The target is a Knr4/Smi1-like domain-containing protein from Chitinophaga.

Target sequence: MAYLDFIKNYLPRLSKARGCTEEEIIQLEQKHQLRLPAAYKEYLRLFGKNTGGLLEGFYTTIDEVEQNAATIEFDMVNTEHSHQFKIAPGMFFFGQWQGTVLYFICDGNENPPVYMVESLDDIVQYTNTFTDFVRAEGL

Starting binder sequence: MRKYSKKDMVFAMMRILYKLGKENKDLGEKAEKYQEELMKKYRKSDEDPEEIVEKVKEKMLKELPDEELKEKFEKNYENLLKFFEGR

Backbone model:
């Protein structure tokens, strides 16, 4: 583990955790036409199918990821007033907190900053790296 | 055939309740209450998630002050499910 080594002390508590296969990760990259950051792929290999309790309350598993993208697309179409938010190439919405705040990373950095979007007019860098996000919100 | 799951229904209702409460300050506490009820039942009961969503939807509809808002609430929920279906 290059990015999530700190989690090994908690793995006994995460006994139901289950990761994605390499094929599932490749299919996700192909569908979104991007190369996912190495730190995020490490997360998917460990927790992509079931987090085992890590990031409880966040929608971060592979079956939830497409809901995150669809949620942002719905908001862009169904906002009552104009705004300038646009999904740029390389943005990947990897998570959301229970239907409220969405979180994205960008390709091009293997351990990228995590950004959060509560409203389409308000994008904030939440953590400096994906590792920091998992450390801060994990348990 | 639809391509959304019962889990998708729960997540869609969670989002639409949140937006309803943000857009309508007088409904904020009620919307949050029903979000909490929905997620608690989804995580802890053996009840069918579709039935949980429908019950919560009915409860929220009874709290809405007019037919226009009721129609918007239901339309937004169904539209978000269509976006989930297209993923």
């Amino acid at each position: 583990m290059a990015y999530l080594d700190f989690i090994k002390n908690y793995l006994p508590r995460l006994s139901k955790a289950r990761g994605c296969t390499e094929e599932e990760i490749i299919q996700l990259e192909q569908k979104h036409q991007l190369r996912l950051p190495a730190a995020y792929k490490e997360y998917l290999r460990l927790f992509g199918k079931n987090t085992g309790g890590l990031l409880e309350g966040f929608y971060t598993t592979i079956d939830e990821v497409e809901q995150n993208a669809a949620t942002i697309e719905f908001d862009m179409v169904n906002t009552e007033h104009s705004h300038q938010f646009k999904i740029a190439p390389g943005m990947f919405f990897f998570g959301q907190w229970q239907g409220t705040v969405l979180y994205f990373i960008c390709d091009g950095n293997e351990n990228p900053p995590v950004y959060m979007v509560e409203s389409l007019d308000d994008i904030v860098q939440y953590t400096n790296t994906f590792t920091d996000f998992v450390r801060a919100e994990g348990l | 055939m639809r391509k959304y799951s019962k889990k998708d229904m729960v997540f869609a209702m969670m989002r639409i309740l949140y937006k309803l409460g943000k857009e309508n300050k007088d409904l904020g506490e009620k919307a949050e209450k029903y979000q909490e009820e929905l997620m608690k039942k989804y995580r802890k009961s053996d009840e069918d998630p579709e039935e949980i969503v429908e019950k919560v939807k009915e409860k929220m509809l009874k709290e809405l002050p007019d037919e226009e808002l009721k129609e918007k609430f239901e339309k937004n929920y169904e539209n978000l499910l269509k976006f989930f279906e297209g993923r």

All structures and binding effects here are computed rather than measured, and could be mistaken.

We begin with Lys19→Pro + Glu23→Val + Leu80→Met, which by the model's reckoning makes a weaker binder than the starting design. Originally, the binder's Lys19 forms a salt bridge with target Asp75 and joins Leu80 against target Phe74, while Glu23 has no lasting contact. The variant cannot be placed reliably. Proline removes the charge and may disrupt the first helix, but we cannot separate the three mutations.

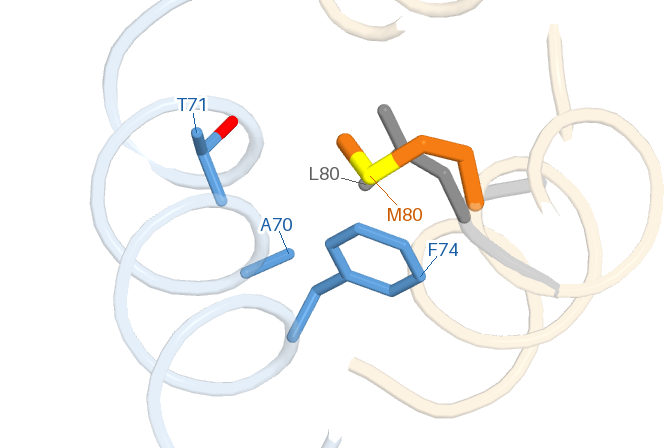
Leu80→Met near target Ala70, Thr71 and Phe74, with the variant overlaid on the earlier pose, the old side chain gray, the new one orange and target residues blue. Dashes in these pictures mark polar contacts in a single prediction; the text counts only contacts that most of the models share.

Next comes Lys22→Arg + Asn76→Ser, and the interface is likely far better. On the binder's first helix, Lys22 only grazes target Glu118, whereas arginine lies against it and forms salt bridges with both Glu118 and Asp122. On the fourth helix, position 76 trades contact with target Phe74 for a hydrogen bond to Asn78. The binder also shifts, so either mutation could contribute. This pair becomes the current lead.

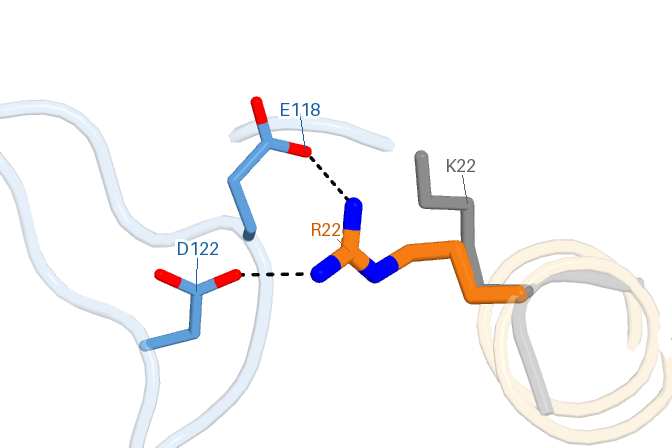
Lys22→Arg with target Glu118 and Asp122, the old binder overlaid on the new pose.

Introduced into that lead, Gln35→Glu + Phe83→Tyr gives a severely compromised predicted affinity. Position 35, on the second helix, just brushes target Thr100 either way. Phe83, on the fourth, rests against target Glu73, Phe74 and Val77; tyrosine loses Val77, and the pose moves. Its hydroxyl may suit this largely greasy patch poorly, though the added charge at 35 could also matter.

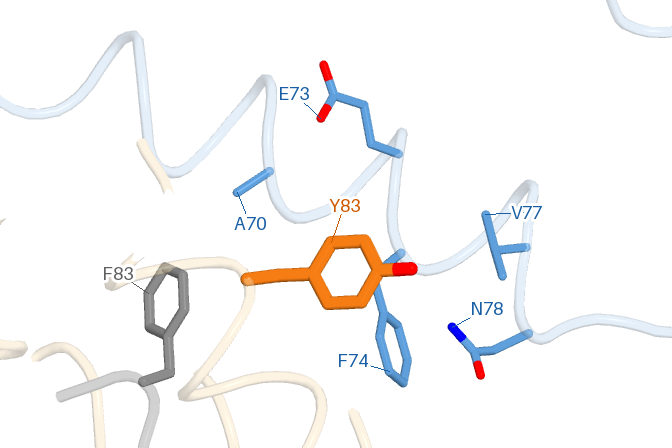
Phe83→Tyr near target Glu73, Phe74 and Val77, the old binder overlaid on the new pose.

Incorporating Phe11→Trp is expected to reduce affinity sharply. Phe11, on the binder's first helix, nestles among target Tyr59, Gln67, Gln96, Gln98 and Gly99. With tryptophan, no dependable pose emerges, which suggests the larger ring does not fit.

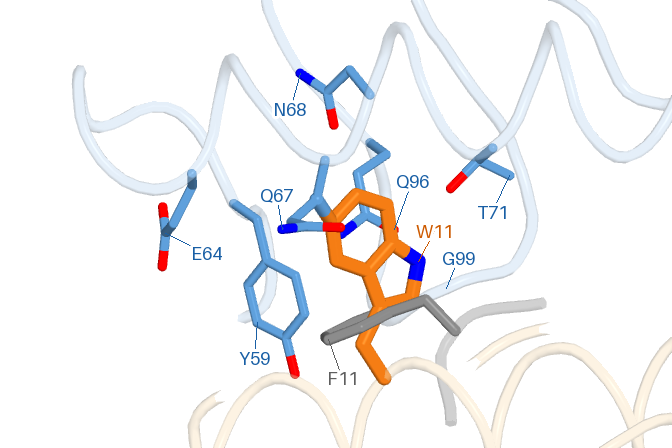
Phe11→Trp among target residues including Tyr59, Gln67, Gln96 and Gly99.

In round five, Asp8→Gln is predicted to bind far worse than the current lead. Asp8, early in the first helix, hydrogen-bonds to target Gln67 and touches Ala70. Glutamine merely leans on Gln67. The binder shifts, and its Phe11 leaves target Gln96, Gln98 and Gly99, so the longer side chain may be unseating the helix.

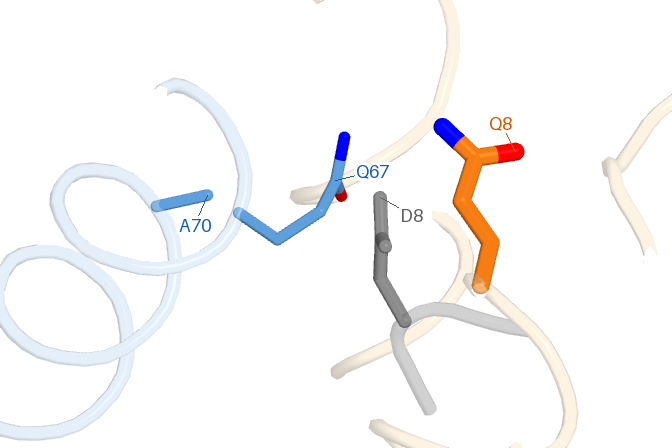
Asp8→Gln beside target Gln67 and Ala70.

For modelled binding, Tyr18→Trp + Phe83→Tyr is strongly detrimental. On the first helix, tryptophan keeps Tyr18's contacts with target Thr100 and Glu118 but loses the hydrogen bond to Glu118. The binder moves, and its Tyr83 retains only target Phe74. Both variants carrying Tyr83 lose Val77, which casts suspicion on it, although neither tests it alone.

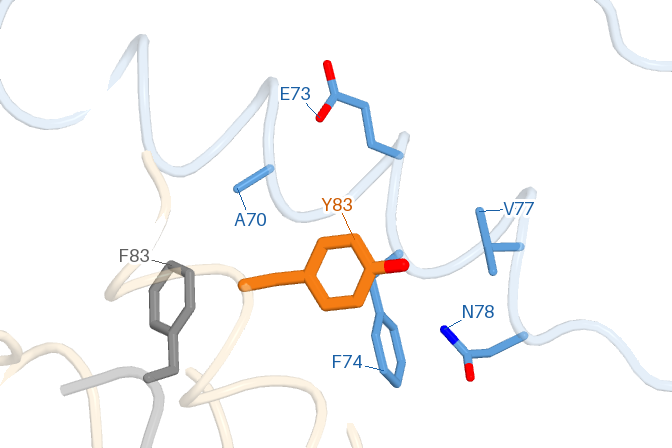
Phe83→Tyr near target Glu73, Phe74 and Val77, with the old binder superimposed on the new pose.

With Arg15→Gln, the model expects a much weaker binder. Arg15, midway along the first helix, makes a salt bridge with target Asp75, touches Leu102 and hydrogen-bonds to the backbone of Thr100 and Glu118. Glutamine is shorter and uncharged, so it probably cannot sustain that network, and the variant's placement is uncertain.

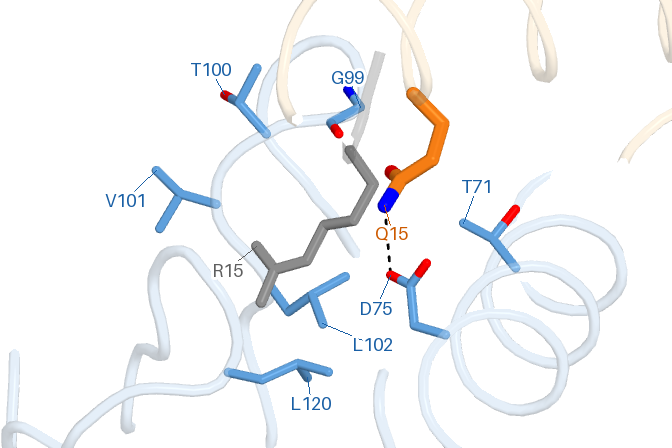
Arg15→Gln near target Asp75, Thr100 and Leu102.

The interface with Ala12→Leu is likely far worse than the current lead's. Ala12, on the first helix, sits against target Phe74. Leucine keeps that contact and adds Thr71, but the binder's Asp8, Phe11 and Tyr42 each lose a partner. The extra bulk may wedge the surfaces apart.

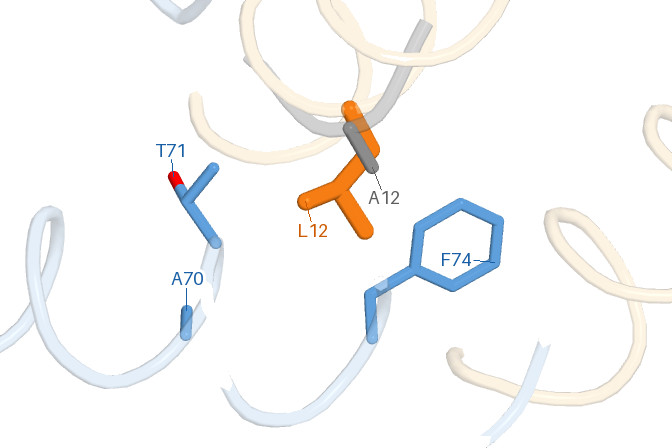
Ala12→Leu beside target Ala70, Thr71 and Phe74.

Introducing Lys75→Gln greatly compromises computed affinity. The binder's Lys75, on the fourth helix, has no persistent contact with the target, yet the variant yields no trustworthy pose. The contacts do not explain this result.

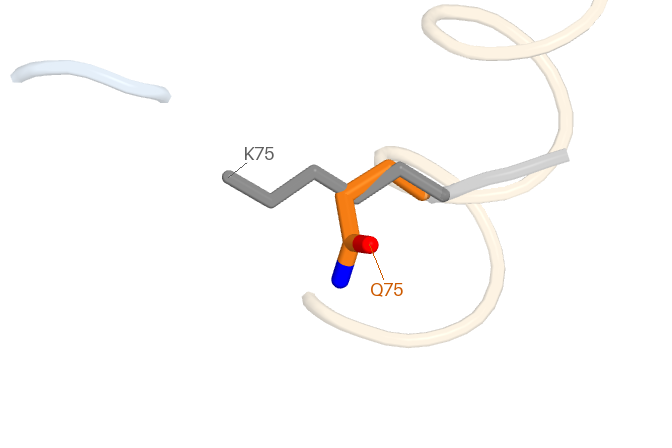
Lys75→Gln, with the variant overlaid on the earlier pose and no target residue close enough to show.

Round ten brings Arg15→Ala, which is predicted to cut affinity steeply. A methyl group can replace neither the salt bridge to target Asp75 nor the backbone hydrogen bonds, and again the pose is unresolved. Together with the glutamine result, this points to a need for arginine's reach and charge.

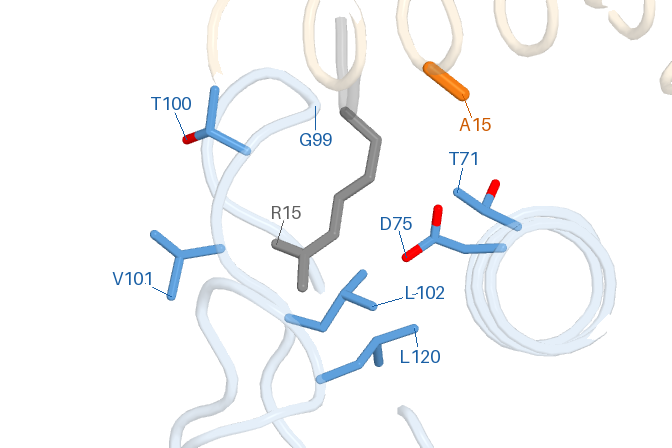
Arg15→Ala near target Asp75, Thr100 and Leu102.

The Ser76→Gln variant is modelled as a worse binder than the current lead. The binder's serine hydrogen-bonds to target Asn78, while glutamine only touches it. The shorter side chain seems better placed to make that bond.

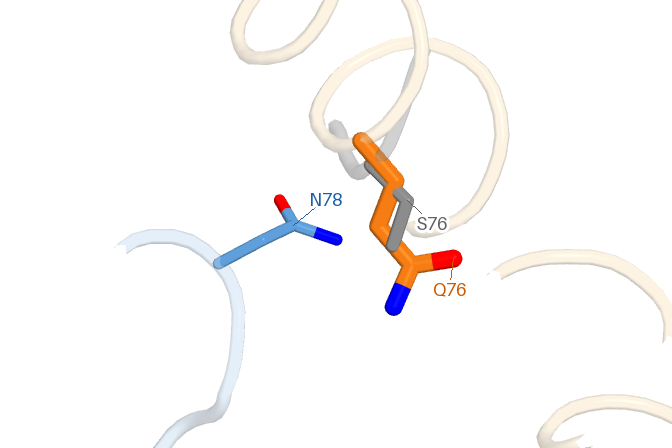
Ser76→Gln beside target Asn78.

For predicted binding, Ser5→Pro is beneficial. Ser5, in the loop before the first helix, has no regular partner. Proline rests against target Glu66, and the binder's Lys7 gains a hydrogen bond to target Gln67. The rigid ring may steady the approach to the helix. We carry this mutation into the current lead.

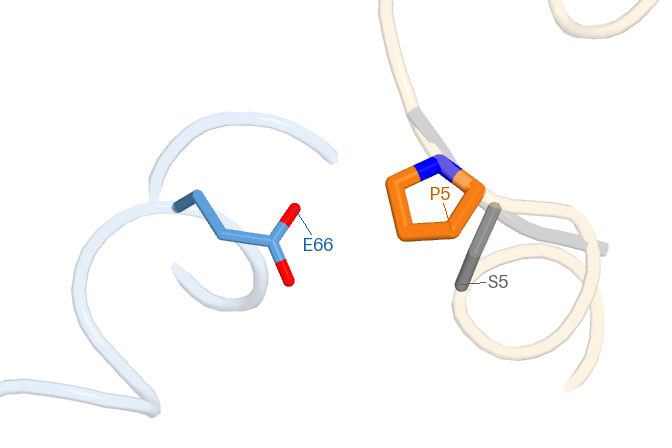
Ser5→Pro beside target Glu66.

By the model's reckoning, Tyr42→Lys binds about as well as the current lead. Tyr42, on the second helix, hydrogen-bonds to target Gln67, whereas lysine only skims Tyr59 and Gln67. The binder's Lys7 also loses its bond to Gln67, while its Phe84 picks up target Ala70. Those hydrogen bonds appear dispensable here, but with no clear gain we keep tyrosine.

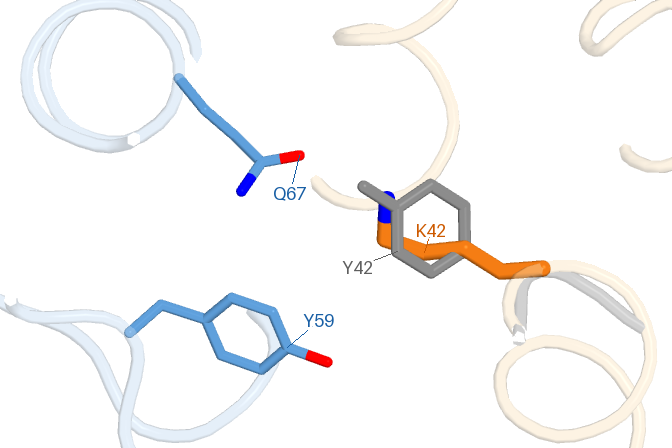
Tyr42→Lys near target Tyr59 and Gln67.

With Met14→His, the interface is likely much poorer. Met14, on the first helix, lies against target Gly99. Histidine keeps that contact and adds a hydrogen bond to the backbone of target Gln98. However, the binder's Phe11 loses target Gly99, Lys7 loses its bond to Gln67, and Arg22 loses its salt bridge to Asp122. A stiff ring may fit less readily than flexible methionine.

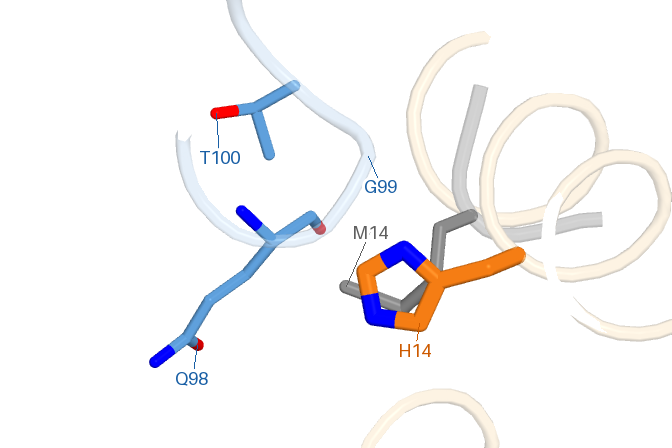
Met14→His near target Gln98, Gly99 and Thr100.

Introduced together, Asp8→Ala + Phe11→Pro + Met39→Gln gives an improved predicted affinity. In the current lead, Asp8 sits close to target Glu66, another negative charge; alanine removes that likely repulsion and still touches Gln67. Proline keeps only target Tyr59 and Gln67 from Phe11's partners, and may be tolerated because it comes early in the helix. On the second helix, Gln39 preserves methionine's contacts with target Tyr59 and Gln98 and adds a hydrogen bond to Tyr59. No single mutation can take the credit, and all three enter the current lead.

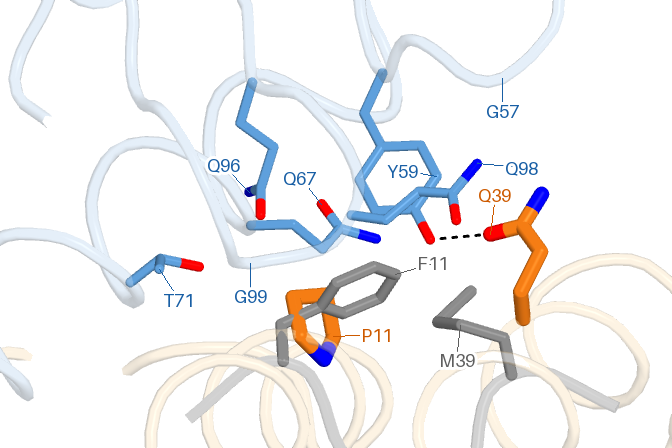
Phe11→Pro + Met39→Gln near target Tyr59, Gln67 and Gln98.

Incorporating Ala12→Val + Met14→Trp is expected to lower affinity greatly. Valine adds target Ala70 to alanine's contact with Phe74. Tryptophan keeps methionine's current partners, target Tyr59 and Gln98, and adds Gly99 and a hydrogen bond to the Gln98 backbone. Meanwhile, the binder's Gln39 loses its packing against target Tyr59, Tyr42 its bond to Glu64, and Phe83 its contact with Val77. Crowding at either position would fit the earlier rounds.

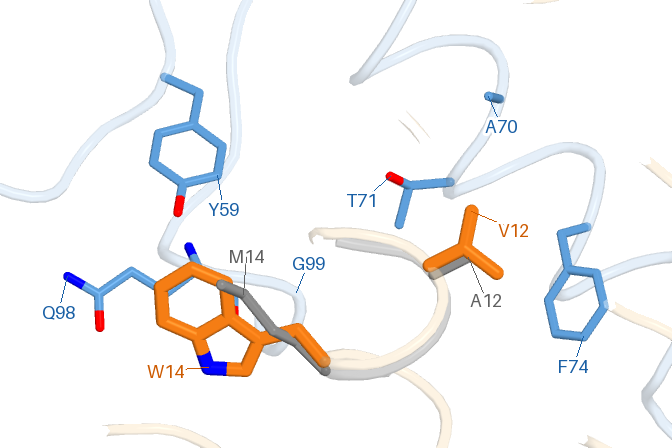
Ala12→Val + Met14→Trp near target Tyr59, Ala70, Phe74, Gln98 and Gly99.

The best design is therefore the lead from round fifteen, predicted to bind far better than the start, with a confidently modelled interface. It carries Ser5→Pro + Asp8→Ala + Phe11→Pro + Lys22→Arg + Met39→Gln + Asn76→Ser.

Final binder sequence: MRKYPKKAMVPAMMRILYKLGRENKDLGEKAEKYQEELQKKYRKSDEDPEEIVEKVKEKMLKELPDEELKEKFEKSYENLLKFFEGR

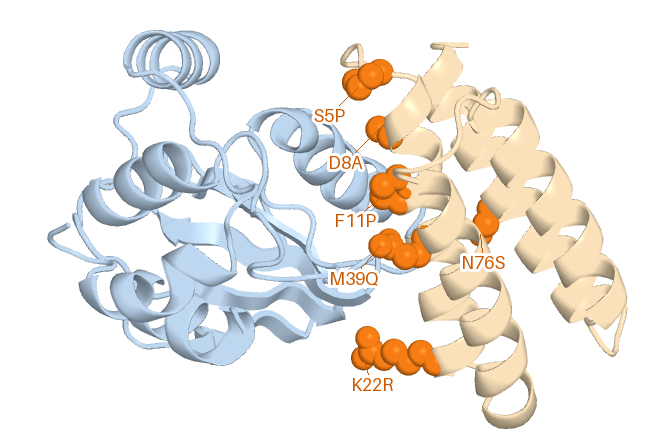
The whole final complex, with the target pale blue, the binder pale orange and side chains that differ from the start shown as orange spheres.

So what does this target want? The predictions favor long, positive side chains along the binder's first helix, facing an acidic surface. Arg15 has the clearest support, pairing with target Asp75 and bonding to the nearby backbone. The binder's Lys19 also pairs with Asp75, while its Tyr18 and Arg22 hydrogen-bond to target Glu118.

Around target Phe74, the predictions favor a nonpolar cluster of the binder's Ala12, Ile16, Leu80 and Phe83, with a short hydrogen-bonding residue at 76 for target Asn78. They also favor proline at binder position 5, against target Glu66. Near target Tyr59 and Gln67, they favor Ala8, Pro11 and Gln39 as a set, alongside flexible Met14.

They argue against replacing the binder's Arg15 or, for unclear reasons, its Lys75, and more tentatively against tyrosine at 83. Above all, avoid extra bulk at binder positions 8, 11, 12 and 14, where larger side chains sometimes gain contacts of their own but are predicted to weaken binding overall.